User: The target is 50S ribosomal protein L17 from Katanobacteria.

Target sequence: MRHRVKKTHLNRDYDHRRALRRNLVRSFVVNGFIKTTKPKAVFLRSKVERLVKWAKNGNLSSRRKLLAEIPSAGIVAKFISDAKVFKDRKGGYTTLVNLGKRVGDKADMVKMKWSDSVKDKKVEKQTKEK

Starting binder: DFKEILEYMIEVLEQIKDGKGSLKEAIDFAEDVLDDLEDDDDDDDKDDKDLKKAAKDFLKVLKKIQKDGKVNKKEIKELIKRLKKIKKKLS

The two are predicted to dock like this:
């Protein structure tokens, strides 16, 4: 017995949300920051923590999960290599900076970036950043 | 680690209990969390199951508020309590 599926609501929204999610993740990993709405930043922050966990692990399962989020082997390889900077840190990899409300829909906007303590500082002896 | 997601859900529930915040953004957030957990094929992660249930409960409460146009503070308080328990387990 074939019954009508509730395809109209979830399938298209699901694909759209997935695409937005993957773009956010990729943009953050490539650029080291992203500007987005507060809810998306909270989600992305949690996702980045999982990405870092997988990068530190580095096994096959972890690599497959990284590639599912970032379909670029080059970016994933660089991310795994960079994960050594995360060492024993268990959280707090990113910082959210409030950007105020966006005109129009009043969405709370934030900038998410790697925390200064996590960033690869090319000049380790440079003046401290606050 | 899903601690930050649970903290956000609790914060949003507190705001909505007080008649603040964006119900639409909270619903979209919960749907993103659920979709991401469904795409994750890590079968052994009990934290995924706990977060999935938390996100489903969170979404259900928010959609009820959206449909009814009214806030049930008792339901919100009970959900906050459950989310705090889950968050404690993840820590």
């Amino acid at each position: 017995m074939r019954h009508r599926v509730k395809k109209t609501h979830l399938n298209r929204d699901y694909d759209h949300r997935r695409a937005l999610r993957r773009n956010l993740v990729r943009s953050f990993v490539v650029n080291g920051f992203i500007k987005t709405t507060k809810p998306k930043a909270v989600f992305l922050r949690s996702k980045v923590e999982r990405l870092v966990k997988w990068a530190k692990n580095g096994n096959l399962s972890s690599r497959r999960k990284l590639l599912a989020e970032i379909p670029s082997a080059g970016i994933v390889a660089k991310f795994i290599s960079d994960a050594k900077v995360f060492k024993d840190r268990k959280g707090g990899y990113t910082t959210l900076v409030n950007l105020g409300k966006r005109v129009g829909d009043k969405a709370d906007m934030v900038k998410m970036k790697w925390s200064d303590s996590v960033k690869d500082k090319k000049v380790e002896k440079q003046t401290k950043e606050k | 680690d899903f601690k930050e997601i649970l903290e956000y859900m609790i914060e949003v529930l507190e705001q909505i209990k007080d008649g603040k915040g964006s119900l639409k953004e909270a619903i979209d957030f919960a749907e993103d969390v659920l979709d991401d957990l469904e795409d994750d094929d890590d079968d052994d992660d009990k934290d995924d199951k706990d977060l999935k249930k938390a996100a489903k409960d969170f979404l259900k409460v928010l959609k009820k508020i959206q449909k009814d146009g009214k806030v049930n503070k008792k339901e919100i308080k009970e959900l906050i309590k459950r989310l705090k328990k889950i968050k404690k387990k993840l820590s």

Model: Nothing here is measured in a lab; every structure and outcome comes from a prediction model.

User: Would D36Y with D39Y strengthen the binder's grip?

Model: No, the predicted grip weakens. The binder's D36 forms salt bridges with target K47 and R50, and D39 with target R21. The mutant cannot be placed reliably, perhaps because neutral tyrosines give up those charge pairs.

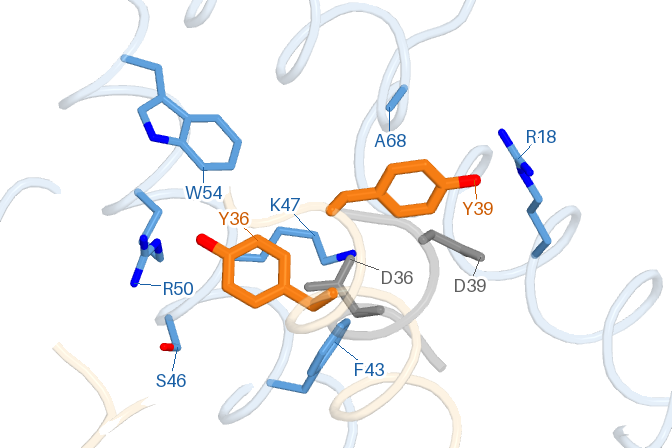
D36Y and D39Y near target F43, K47 and R50, with old side chains gray, new ones orange and target residues blue. Dashes in these pictures mark polar contacts in a single prediction; only those that persist from model to model count as bonds in the text.

User: Would D32L make the binder better?

Model: Probably, yes. In helix 2, D32 pairs with target R17 and touches F43. Leucine gives up the salt bridge but lies against target F43 and R21, suggesting that this spot prefers a nonpolar side chain. This becomes the best design so far.

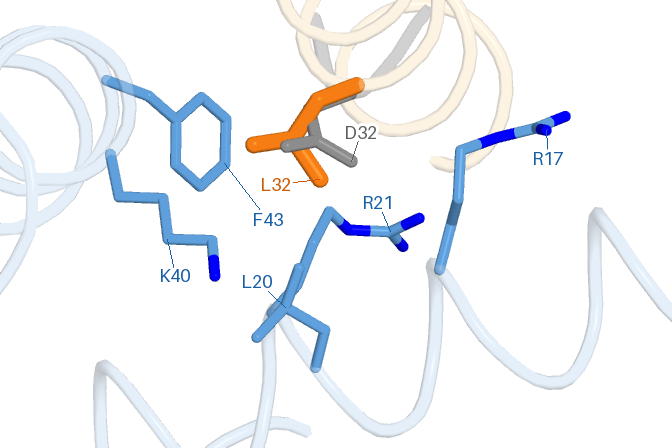
D32L among target R17, R21 and F43.

User: Is this binder improved by F2N?

Model: It appears not; the prediction hardly moves. In helix 1, F2 rests against target R50, while asparagine only grazes S46 and R50. The ring seems to contribute little.

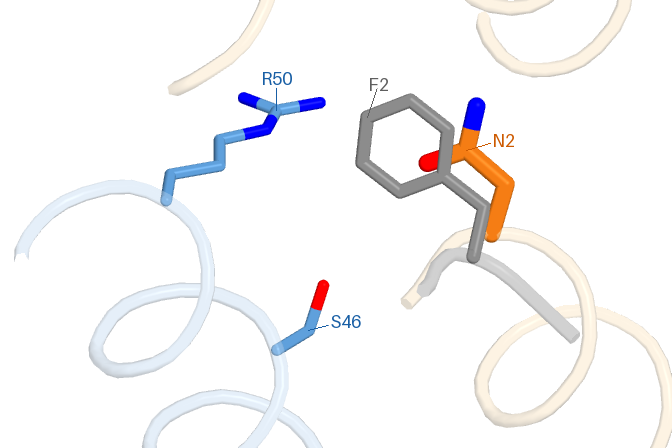
F2N beside target S46 and R50.

User: Would F29Y with E31V tighten binding?

Model: No, modelled binding loosens. Tyrosine keeps F29's contacts with target P39, V42 and F43, but brings a hydroxyl to that nonpolar patch. Valine still touches target R17 without E31's salt bridge, and binder D40 loses its bridge to target R50. Either mutation could be responsible.

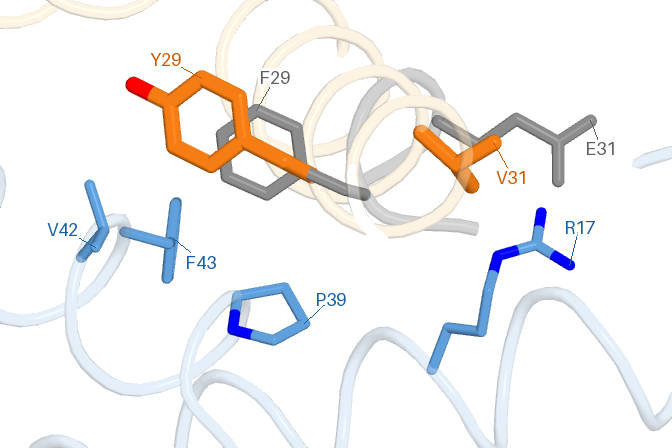
F29Y and E31V with target R17, P39, V42 and F43.

User: Would D36T make a better binder?

Model: Probably not; it looks far worse. Threonine still touches target R21, F43 and K47, but D36's salt bridges to R21, K47 and R50 vanish. Binder D40 gains contact with target W54, yet the negative charge at 36 seems to matter much more.

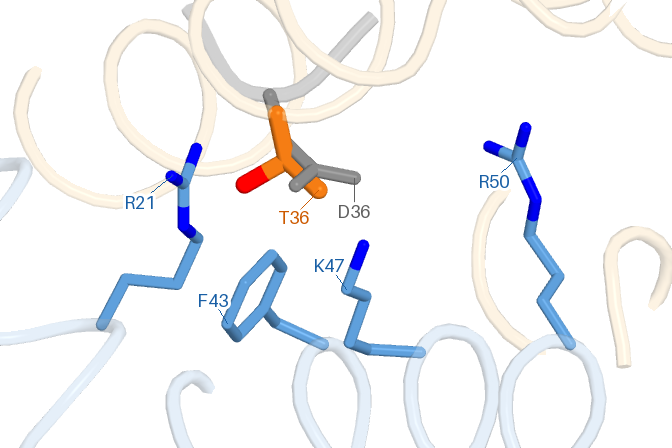
D36T facing target R21, F43, K47 and R50.

User: Is the design improved by I5K with E11W?

Model: It appears not; predicted binding worsens sharply. Binder I5 sits against target S46, and E11 just brushes K38. The mutant has no dependable bound arrangement. Lysine may be unwelcome on so positive a surface, but the tryptophan could also be at fault.

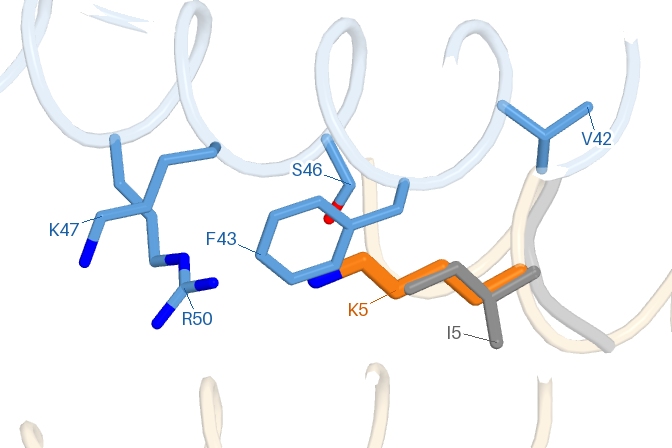
I5K laid onto the earlier design's pose, near target V42, S46 and R50.

User: Would D39E strengthen the grip?

Model: No, computed binding stays roughly where it is. Glutamate keeps D39's hydrogen bond to target Y14 and salt bridge to R21, and adds a bridge to R18. It also nears the target's negative E69, and binder L32 loses touch with target R21, which may cancel the gain.

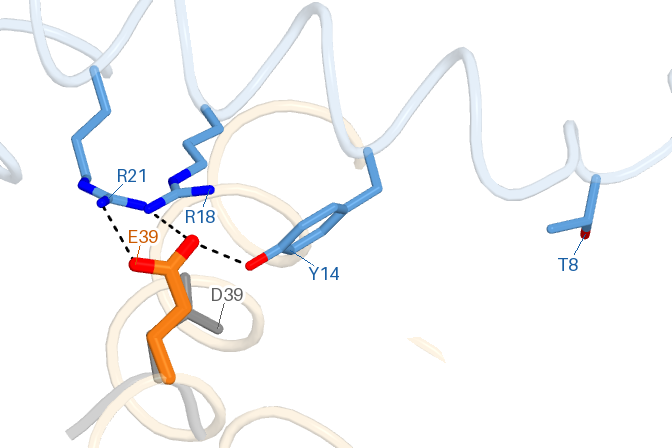
D39E with target Y14, R18 and R21.

User: Would E25Y with L32F make the binder better?

Model: Probably not; it looks much worse. Position 25 leaves target P39 to touch A107 and hydrogen-bond with D105. Phenylalanine at 32 keeps target F43 but swaps R21 for R17, L24 and K40. The larger rings may shift helix 2, though neither is tested alone.

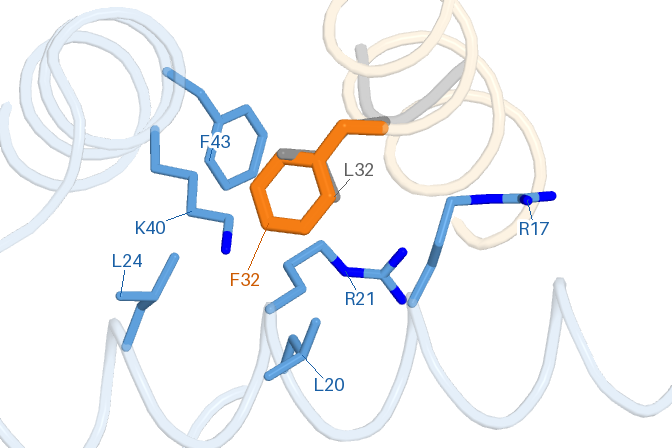
L32F among target R17, R21, L24, K40 and F43.

User: Is the binder improved by F2V?

Model: It appears not; the prediction is about level. Valine loses F2's contact with target R50 and finds no lasting replacement, while binder L32 slips off target R21. Again, the ring seems dispensable.

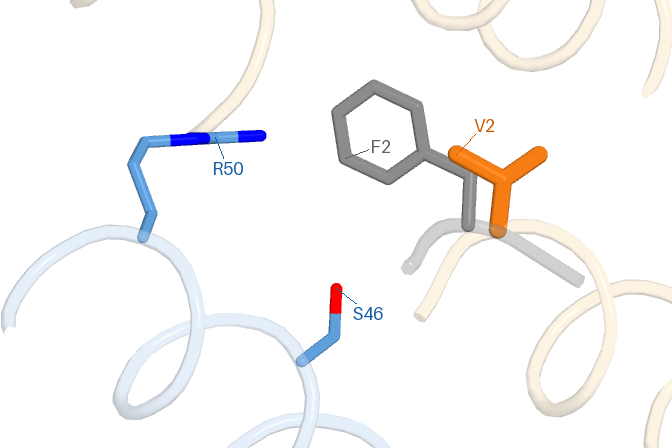
F2V near target S46 and R50.

User: Would D36E firm up the hold on the target?

Model: No, the expected hold is much the same. Glutamate preserves the salt bridges to target R21, K47 and R50. Set beside D36T, this suggests that charge matters here more than exact length.

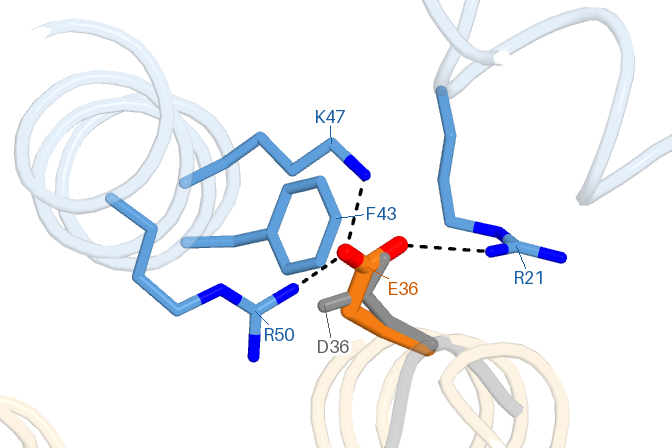
D36E facing target R21, F43, K47 and R50.

User: Would D35W make the design better?

Model: Probably not; it looks worse. D35 touches target Y14 and forms a salt bridge with R17, whereas tryptophan merely leans on R17. Binder E25 and L32 also lose target P39 and R21, respectively, so the bulk may disturb helix 2.

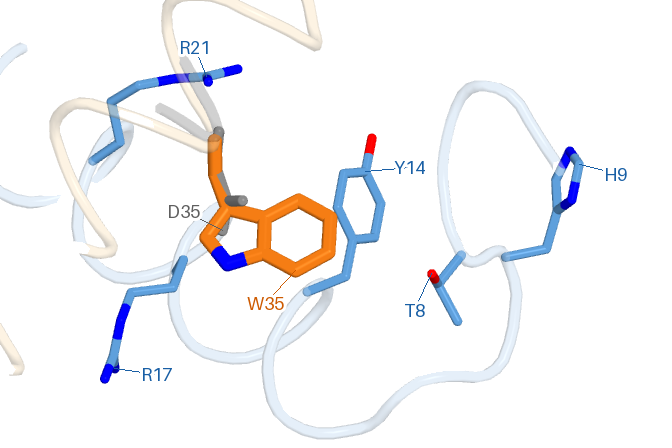
D35W beside target Y14, R17 and R21.

User: Is this binder improved by D1N with I5L?

Model: It appears so in the prediction. Leucine keeps I5's contact with target S46 and also reaches the nonpolar V42. Asparagine, like D1, only skims target S46 and E49, but removes a negative charge near that glutamate. Either could help, and both carry forward into the best design so far.

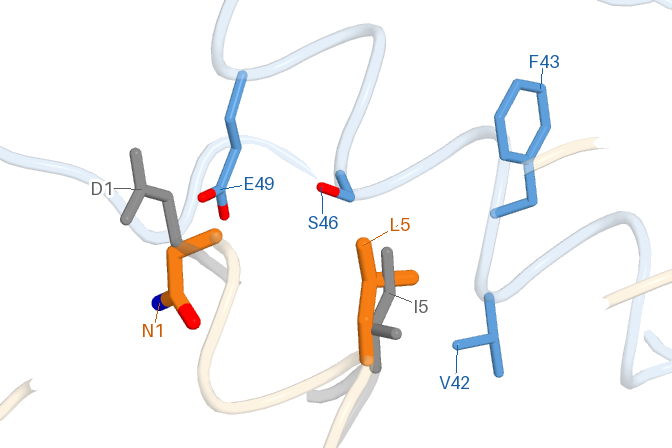
I5L and D1N with target V42, S46 and E49.

User: Would E25L with D40S strengthen binding?

Model: No, predicted binding barely shifts. Position 25 trades target P39 for A107 and sheds a negative charge near D105. In the loop after helix 2, serine loses D40's salt bridge to target R50 and makes no stable contact. That bridge may be expendable, or the effects may offset.

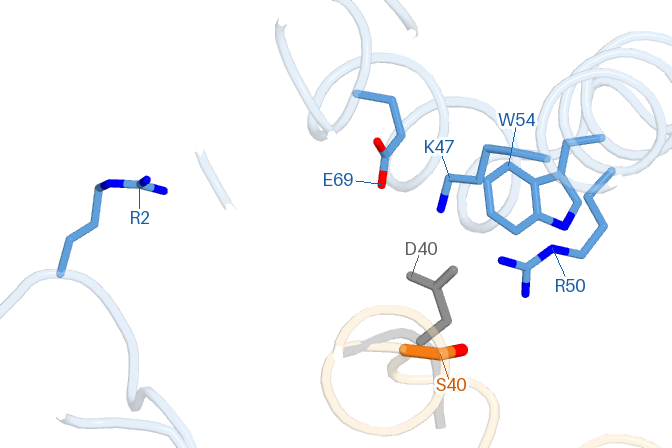
D40S near target R50 and W54.

User: Would F29K make the binder better?

Model: Probably not; it looks far worse. F29 covers target P39, V42 and F43, and with lysine the binder has no convincing placement. A charged side chain is presumably a poor match for this hydrophobic patch.

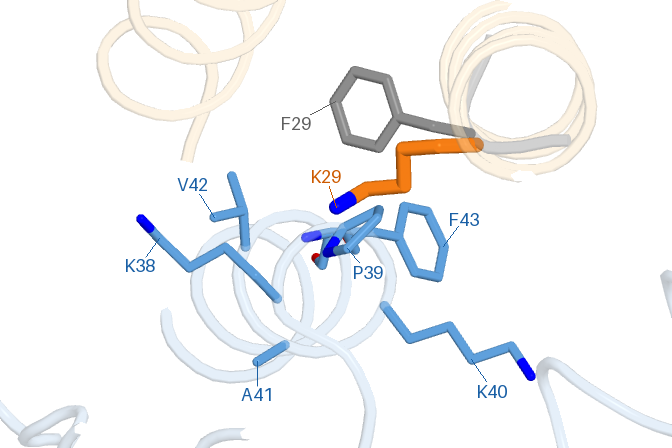
F29K laid onto the earlier design's pose, by target P39, V42 and F43.

User: Is the design improved by Y8H?

Model: It appears not; modelled binding worsens. From helix 1, Y8 spans target K38, P39 and V42, while histidine reaches only V42. The smaller ring probably covers too little of the patch.

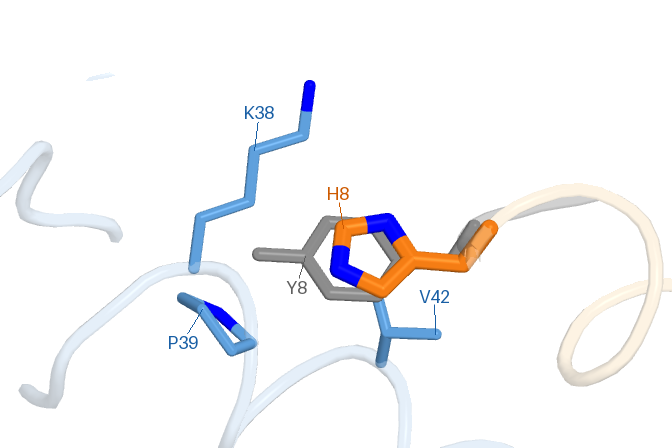
Y8H with target K38, P39 and V42.

User: Would D40M strengthen the grip?

Model: Yes, the predicted grip strengthens. Methionine gives up D40's salt bridge but lies against target R50 and W54. Since serine also drops the charge with no gain in its double mutant, the benefit likely comes from this nonpolar contact. This is now the best design so far.

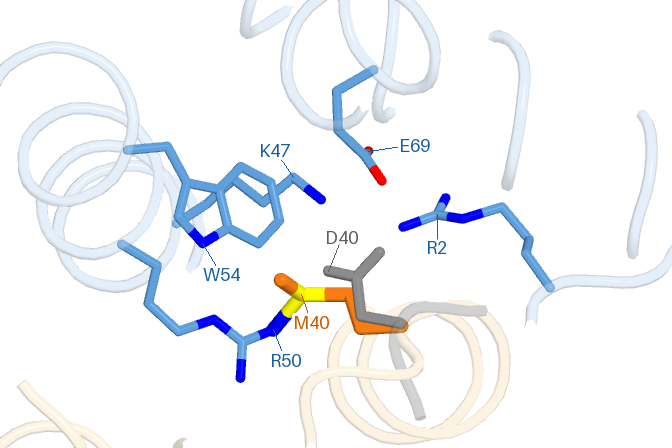
D40M beside target R50 and W54.

User: Would E31G with D36E make the binder better?

Model: Probably not; it looks unchanged. Glycine loses E31's salt bridge to target R17. Glutamate at 36 keeps the bridges to target K47 and R50, drops R21 and avoids E69. Binder E25 moves from target P39 to T37 and K40, while binder F29 and L32 lose target V42 and R17, respectively. The contacts don't show why this evens out.

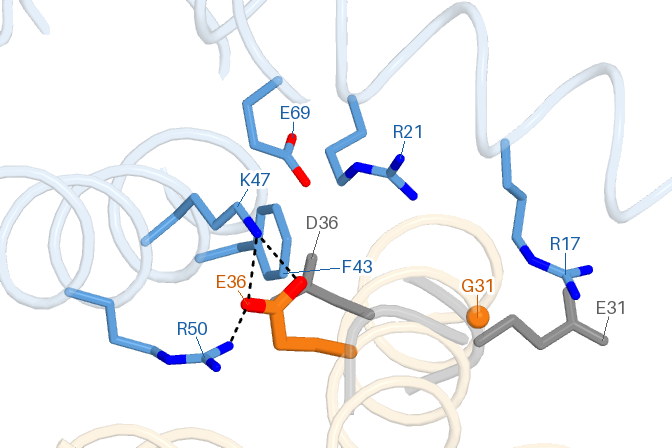
D36E and E31G with target R17, R21, K47 and R50.

User: Which design comes out best overall?

Model: The one carrying D1N, I5L, D32L and D40M, which is predicted to bind far better than the start, with a confidently modelled interface.

Its sequence is: NFKELLEYMIEVLEQIKDGKGSLKEAIDFAELVLDDLEDMDDDDDKDDKDLKKAAKDFLKVLKKIQKDGKVNKKEIKELIKRLKKIKKKLS

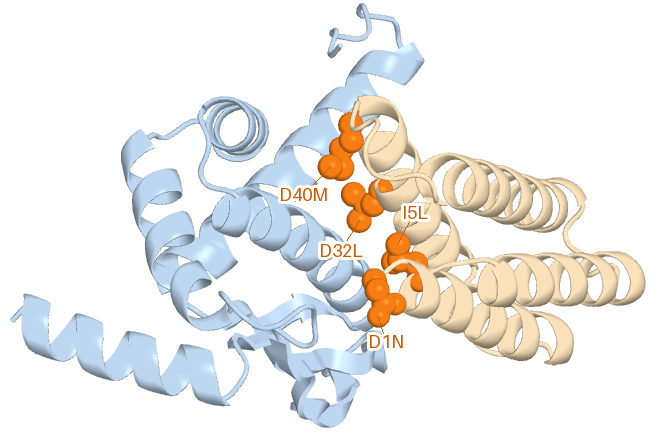
The final complex, with the target pale blue, the binder pale orange and the changed side chains as orange spheres.

User: What does this target want from a binder?

Model: The predictions favor a hydrophobic center flanked by acids. Binder F29 and Y8 supply large rings for the target patch around P39, V42 and F43, joined by L5, whose benefit is seen only alongside N1. Leucine at binder position 32 suits the nonpolar stretches of target R17, L20 and R21, and methionine at 40 reaches target W54. Both do better than a salt-bridging aspartate.

Binder position 36 needs an acid, D or E, facing target K47 and R50. D35 and an acid at 39 complement target R17 and R21 beside Y14. Position 2 is tolerant, and E31's salt bridge may be optional.

The predictions argue against lysine at binder position 29, histidine at 8, tryptophan at 35 and losing the charge at 36. Lysine at 5 and larger rings at 25, 29, 32 or 39 also fare poorly, though only in double mutants.